The target is a Phage-Barnase-EndoU-ColicinE5/D-RelE like nuclease 3 domain-containing protein from Candidatus Gottesmanbacteria, and the sequence here may be one domain of it.

Target: MILKVDDYQKIPVILSKNTWYKKLLDPIFGHPEVKPFLPEIKETIINPQYIFRSIRDPRSKLFITVIKTEKFASYFLVVVIKYVKDDDSTTGYISTVMINRKLPKYSTKLWERKILT

Starting design, a 73-residue minibinder: MSEKSKKVVLIVLSAAKEQGASDDEIDDIKYDITWLLEEGFENEKDAYESIIKYFRKKFKDEEAVEELKEIIQ

Predicted starting complex, target first:
């Protein structure tokens, strides 16, 4: 288990070793650029800036924050979480993590963190 | 990612490299097309059409476009 943390609504979210090493860090078909961002992945689950519903899978949500560091400054860190209901509980599983310059165009926004100015 | 989508990624990145794209440009292209394939559209078919339009506009390489069209049929 690479990571286990409760999301902003107290639902446990898991990132497995298999997903991390075999899927996300695959140099060609994965997203190896997310490797240095494990702390930010955790923070995005706890305190997202945006949440969208996945247009690919209605059980999945996109948890999003803005990246502040160097090469990816002002890019979005997108954590895709699939929620699976078991008998008495729901657990979120991270299915992928991506870095993107834009917010989802066709996905429904479910939540946005309020920022007071 | 499907095997068809993996072929699309390889063709796009290879063609961009042959067109002289820098390593940073290759990375950005990969971020864009993998986003389109994984979460940008409801299904991969719509993503493929968007990727062809993106690639044609950016590189104007009709030979690579025809190869992509054959893969996504």
């Amino acid at each position: 288990m690479i990571l286990k943390v409760d999301d902003y609504q107290k639902i446990p979210v898991i990132l497995s070793k298999n997903t991390w090493y075999k899927k996300l860090l695959d140099p060609i078909f994965g997203h190896p650029e997310v490797k240095p961002f494990l702390p930010e992945i955790k923070e995005t689950i706890i305190n997202p800036q945006y949440i969208f519903r996945s247009i690919r899978d209605p059980r999945s949500k996109l948890f999003i924050t803005v990246i502040k560091t160097e090469k990816f400054a002002s890019y979005f860190l997108v954590v895709v979480i699939k929620y699976v209901k078991d008998d008495d509980s729901t657990t979120g599983y991270i299915s992928t993590v991506m870095i993107n310059r834009k917010l989802p165009k066709y996905s429904t926004k479910l939540w946005e963190r309020k920022i007071l100015t | 990612m499907s095997e068809k989508s993996k072929k699309v990624v390889l063709i796009v990145l290879s063609a961009a490299k042959e067109q002289g794209a820098s390593d940073d440009e290759i990375d950005d292209i990969k971020y864009d097309i993998t986003w389109l394939l994984e979460e940008g559209f409801e299904n991969e078919k719509d993503a493929y059409e968007s990727i062809i339009k993106y690639f044609r506009k950016k590189f104007k390489d009709e030979e690579a476009v025809e190869e992509l069209k054959e893969i996504i049929q």

The site on the target is a patch of strand residues, including L62, V78, V80 and M98, bordered by loops carrying F29, H31, I55, R56 and R101. The binder meets it mainly through helix 2, laying W35, E38 and E39 against the strands, while helix 1 reaches target F29.

All structures here are models, so read every effect on binding as computed rather than measured. Each mutant is made from, and compared with, the best design so far, called the incumbent.

## Mutant 1: positions 24 and 39

The edits are D to W at position 24 and E to D at position 39, and predicted affinity decreases sharply. No reliable binding arrangement emerges. In the incumbent, D24 only grazes target K71, but E39 hydrogen-bonds to target S54 and rests against V80 and M98. The shorter aspartate may not reach these partners, although the bulky tryptophan could also be responsible.

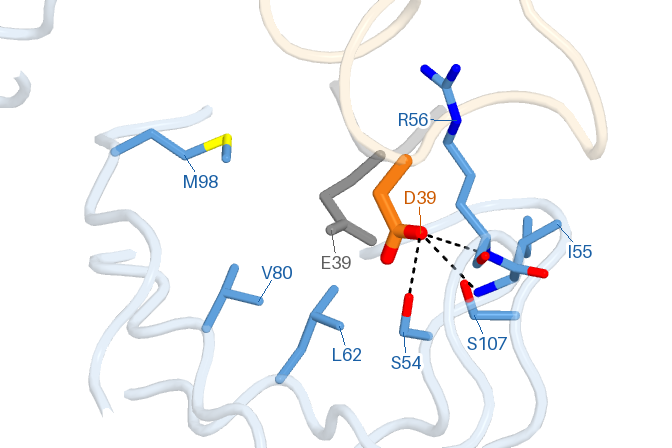
E to D at position 39, with the old side chain gray, the new one orange, and target residues including S54, V80 and M98 blue. These views use one predicted model apiece and draw its polar contacts as dashes; only those that persist from model to model count as bonds in the text.

## Mutant 2: position 28

Changing D to E at position 28 is computed to be favorable. Both acids form a salt bridge with target R101, but glutamate also lies against target Y75 and hydrogen-bonds to it. Its extra methylene plausibly provides the reach to serve both partners. This mutant becomes the incumbent.

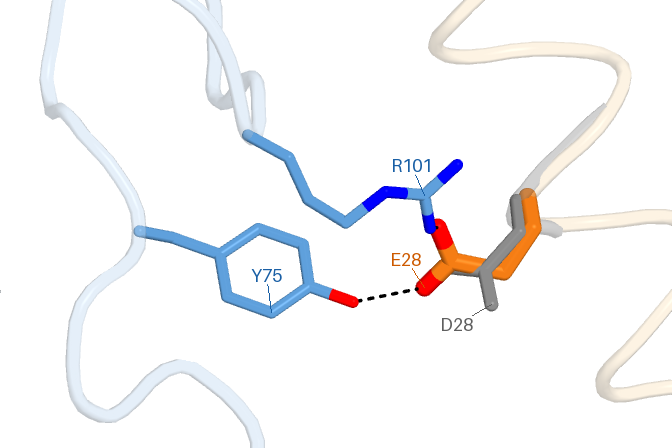
D to E at position 28, beside target Y75 and R101.

## Mutant 3: positions 37 and 42

With L to R at position 37 and E to R at position 42, the design is much less likely to bind, by the model. The complex can no longer be placed with confidence. Both original residues make backbone hydrogen bonds to target R56, so the two new arginines may be repelled by its positive charge.

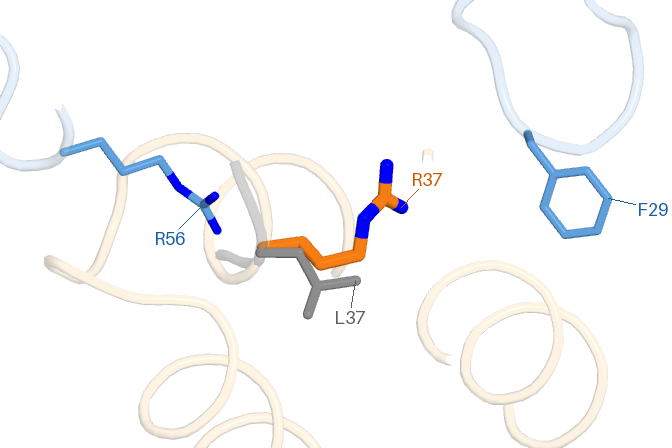
L to R at position 37, near target F29 and R56.

## Mutant 4: positions 24 and 38

Combining D to E at position 24 with E to K at position 38 underperforms badly in silico. The model finds no dependable fit. The incumbent's E38 hydrogen-bonds to target H31 and T96, leans on M98 and makes a backbone bond to R56. A lysine side chain cannot accept hydrogen bonds as a carboxylate does, making this the likelier culprit, though the edits are not separated.

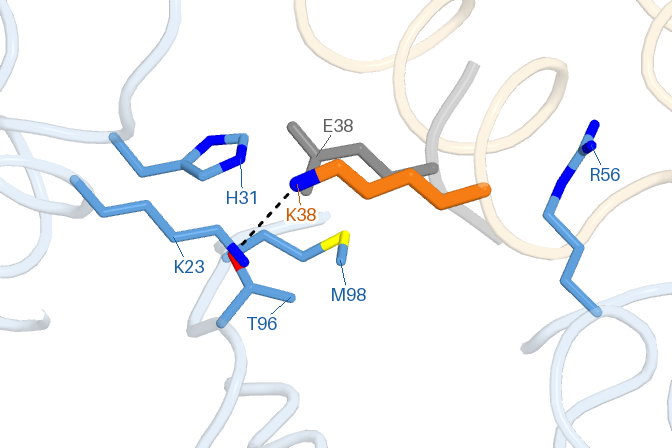
E to K at position 38, among target H31, R56, T96 and M98.

## Mutant 5: positions 30 and 31

After K to H at position 30 and Y to R at position 31, the binder is predicted to bind more tightly. Binder K30 hydrogen-bonds to the target backbone at P27, I28 and G30, whereas histidine keeps only the I28 bond. Binder R31 retains the tyrosine's contacts with target E33 and F72 and adds I99.

A positive side chain may suit the acidic target E33 well enough to offset the losses, which include binder E28's packing against target Y75 and binder E38's backbone bond to target R56. Both edits are carried forward.

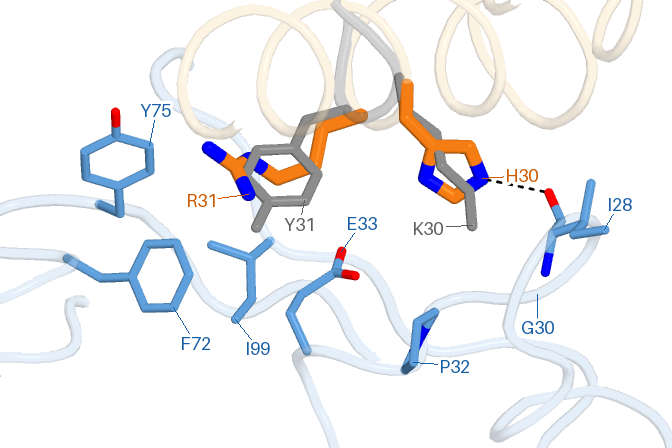
K to H at position 30 and Y to R at position 31, with target I28, E33, F72 and I99.

## Mutant 6: positions 10 and 42

The pairing of L to M at position 10 and E to M at position 42 is computed to be strongly unfavorable. Binder M10 keeps target F29 and adds I28, while binder M42 keeps the backbone bond to target R56 but trades I55 for Y106. Elsewhere, binder T34 loses target H31. These losses may matter, but other contacts are gained, and the size of the drop is not clearly explained.

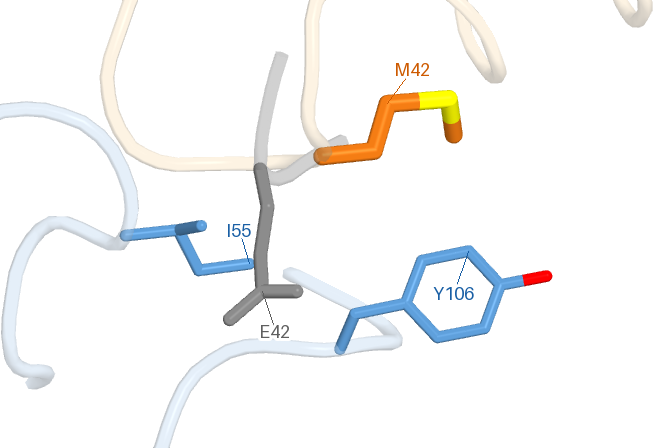
E to M at position 42, near target I55 and Y106, with the old binder overlaid on the new pose.

## Mutant 7: positions 28 and 43

With E to Y at position 28 and N to E at position 43, predicted affinity falls steeply. The binder's placement becomes uncertain. Tyrosine cannot reproduce binder E28's salt bridge to target R101, which is a plausible cause. Binder N43 hardly meets target R56, but its edit may contribute too.

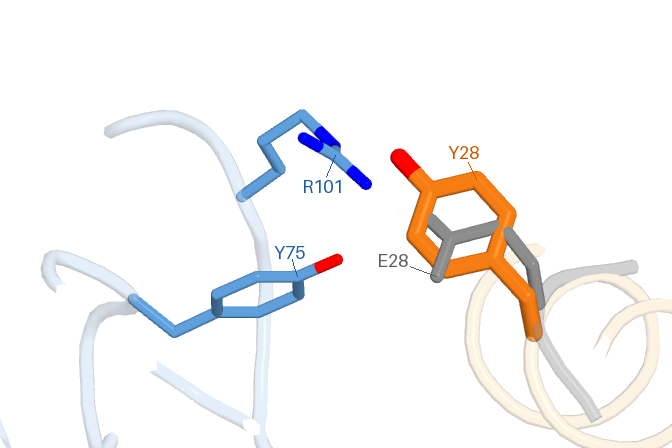
E to Y at position 28, near target Y75 and R101, with the mutant overlaid on the earlier pose.

## Mutant 8: position 30

The single edit H to F at position 30 gives a design predicted to bind more weakly. Phenylalanine sits against target F29 and G30 but lacks histidine's hydrogen bond to the target I28 backbone. Binder E38 also loses its bonds to target H31 and T96. These polar losses apparently outweigh a new salt bridge between binder R31 and target E33.

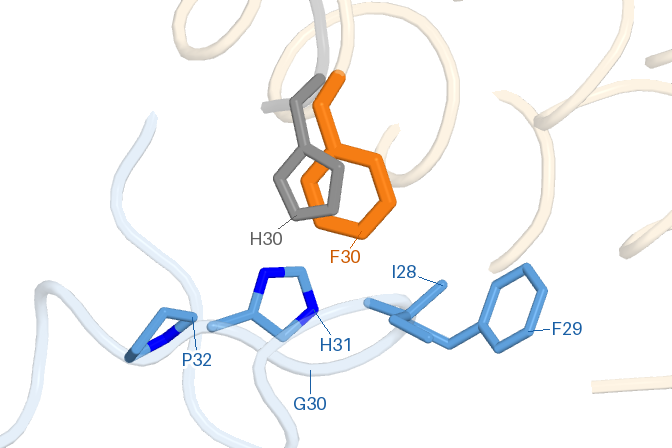
H to F at position 30, alongside target residues I28 to P32.

## Mutant 9: positions 31 and 41

Changing R to N at position 31 and F to W at position 41 makes binding far less likely, by the model. No convincing complex results. Asparagine is short and neutral, and probably cannot span target E33, F72 and I99 as arginine does. Binder F41 only brushes target I55 and R56, though a larger ring might be hard to accommodate.

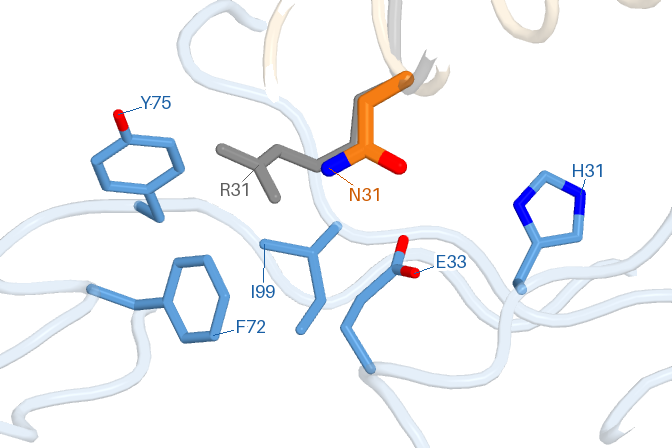
R to N at position 31, near target E33, F72 and I99, with the mutant overlaid on the earlier pose.

## Mutant 10: position 31

Reverting R to Y at position 31 decreases predicted affinity greatly. Tyrosine keeps target E33 and F72 but loses I99. Two regained contacts, binder D27's salt bridge with target K71 and binder E38's backbone bond to target R56, do not compensate. This isolates one edit from mutant 5: with histidine at binder position 30, the arginine matters, perhaps because its charge complements target E33.

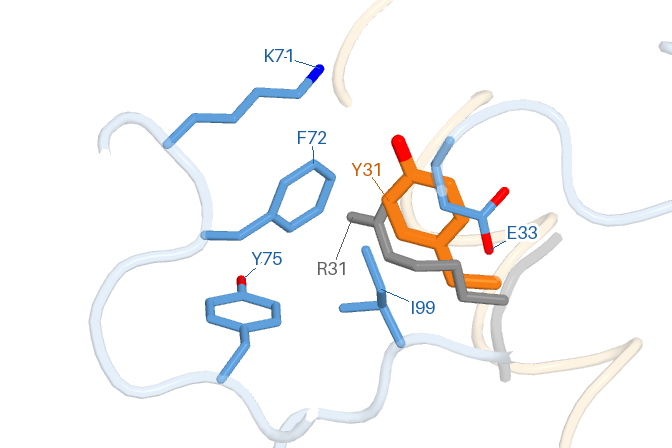
R to Y at position 31, among target E33, K71, F72 and I99.

## Mutant 11: positions 40 and 42

A design with G to P at position 40 and E to K at position 42 underperforms by a wide margin in silico. Binder position 40 has little target contact either way, but proline may strain the end of helix 2. Lysine gives up the glutamate's close contact with target I55 and its backbone bond to R56, and brings a positive charge toward that arginine.

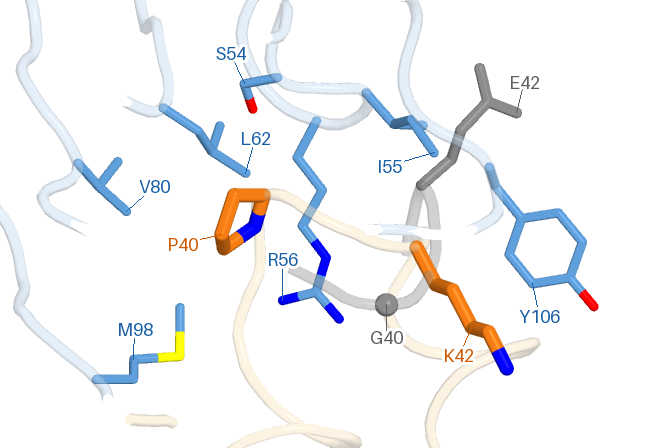
G to P at position 40 and E to K at position 42, near target I55, R56 and Y106.

## Mutant 12: position 10

The edit L to Q at position 10 is computed to be unfavorable. Both side chains touch target F29, so the difference probably lies in the quality of the contact. A polar amide is generally a poorer partner for a phenyl ring than leucine's hydrocarbon.

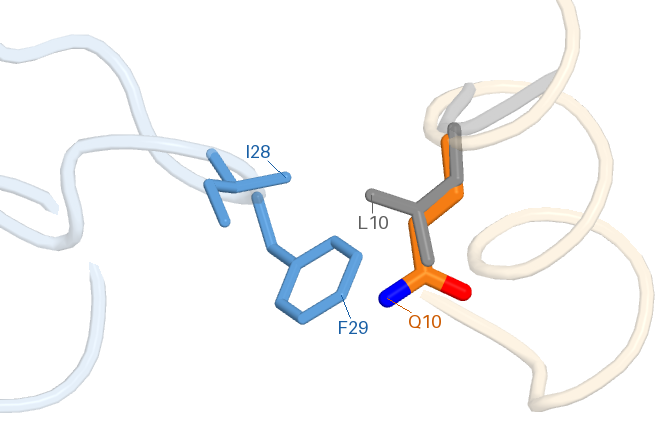
L to Q at position 10, beside target I28 and F29.

## Mutant 13: positions 6 and 34

With K to R at position 6 and T to L at position 34, predicted affinity increases. The partners stay the same: binder residue 6 meets target F29, and binder residue 34 meets target H31. Leucine offers more nonpolar surface and arginine has a flat group that suits aromatic rings, so either could improve the fit. Both edits join the incumbent.

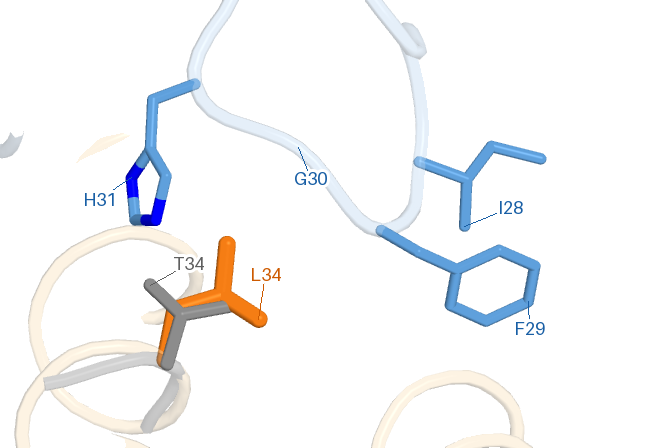
T to L at position 34, alongside target residues I28 to H31.

## Mutant 14: positions 31 and 34

After R to Y at position 31 and L to N at position 34, the design is predicted to bind far more weakly. The model cannot settle on a bound position. Removing the arginine from target E33 and F72 repeats the costly edit of mutant 10. A small polar asparagine may also cover target H31 less well than leucine, but its share is unknown.

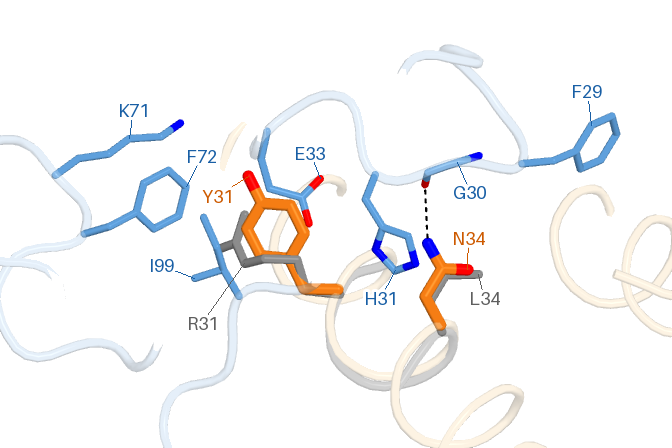
R to Y at position 31 and L to N at position 34, with target F29, H31, E33 and F72.

## Mutant 15: positions 42 and 44

The combination of E to P at position 42 and E to D at position 44 outperforms the incumbent in silico. Proline, in the loop after binder helix 2, stays against target I55 but loses the backbone bond to R56. In helix 3, binder E44 scarcely reaches target R56, whereas aspartate forms a salt bridge with it. The new charge pair, a stiffer loop, or both may explain the gain, and both edits are kept.

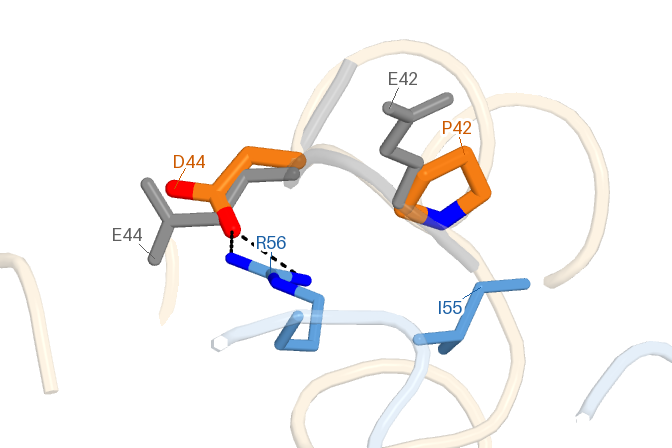
E to P at position 42 and E to D at position 44, beside target I55 and R56.

## Mutant 16: positions 6 and 42

Changing R to M at position 6 and P to T at position 42 is computed to be highly unfavorable. Methionine still touches target F29, while threonine keeps target I55 and even restores the backbone bond to R56. The contacts do not account for the result. Loss of the arginine's charge or the proline's rigidity is a possible cause.

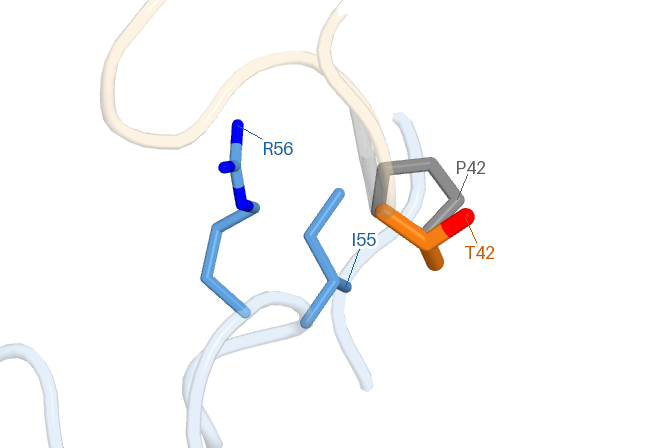
P to T at position 42, next to target I55 and R56.

## Mutant 17: positions 38 and 43

With E to N at position 38 and N to W at position 43, predicted affinity decreases markedly. Binder N38 remains against target M98 but lacks the hydrogen bonds to H31 and T96, and the binder shifts on the site. Binder residue 43 only skims target R56 in either form. As in mutant 4, suspicion falls on the missing carboxylate.

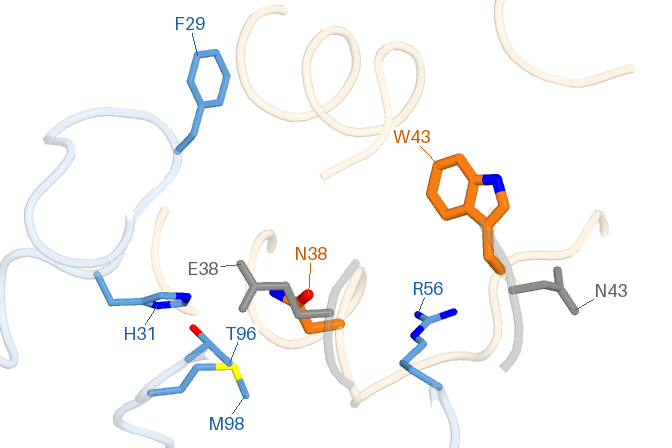
E to N at position 38 and N to W at position 43, with target H31, R56, T96 and M98.

## Mutant 18: position 28

The edit E to L at position 28 leaves the design less likely to bind, by the model. Leucine lies along target R101 but cannot form glutamate's salt bridge. Nonpolar contact seems an incomplete substitute for charge pairing here, so the incumbent stands.

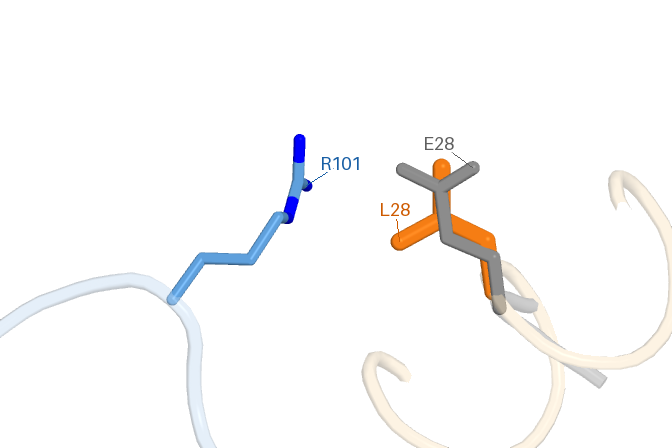
E to L at position 28, beside target R101.

## The best design and what the target wants

The best design is mutant 15, which also carries the edits of mutants 2, 5 and 13. It is predicted to bind far more tightly than the starting design, and its interface is modeled with confidence.

Final design: MSEKSRKVVLIVLSAAKEQGASDDEIDEIHRDILWLLEEGFPNDKDAYESIIKYFRKKFKDEEAVEELKEIIQ

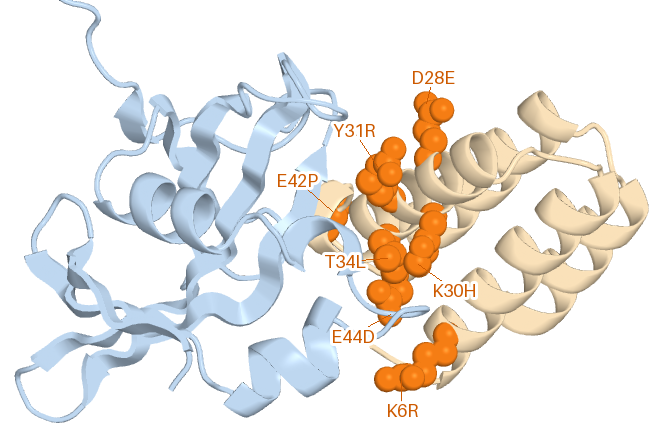
The whole final complex, with the target pale blue, the binder pale orange, and side chains that differ from the start as orange spheres.

At the center of the interface, the predictions favor a helix that lays W35 over target V78, M98, N100 and P104, with binder E38 bonding to target H31 and T96 and binder E39 to target S54. Binder W35 is never edited, so its role rests on contacts alone, and the two glutamates are changed only alongside other edits.

Around that center, they favor complementary charges: binder E28 for target R101, binder R31 near target E33, and binder D44 for target R56. The target's I28 to H31 loop appears best served by the binder's nonpolar L10 and L34, its long R6, and a hydrogen-bond donor such as H30. Binder P42 offers a rigid, nonpolar partner for target I55.

The predictions argue against tyrosine at binder position 31, phenylalanine at 30, glutamine at 10 and an uncharged residue at 28. Less directly, the paired edits warn against shortening binder E38 or E39, reversing the charge at 38, putting proline at 40, and bringing positive side chains toward target R56.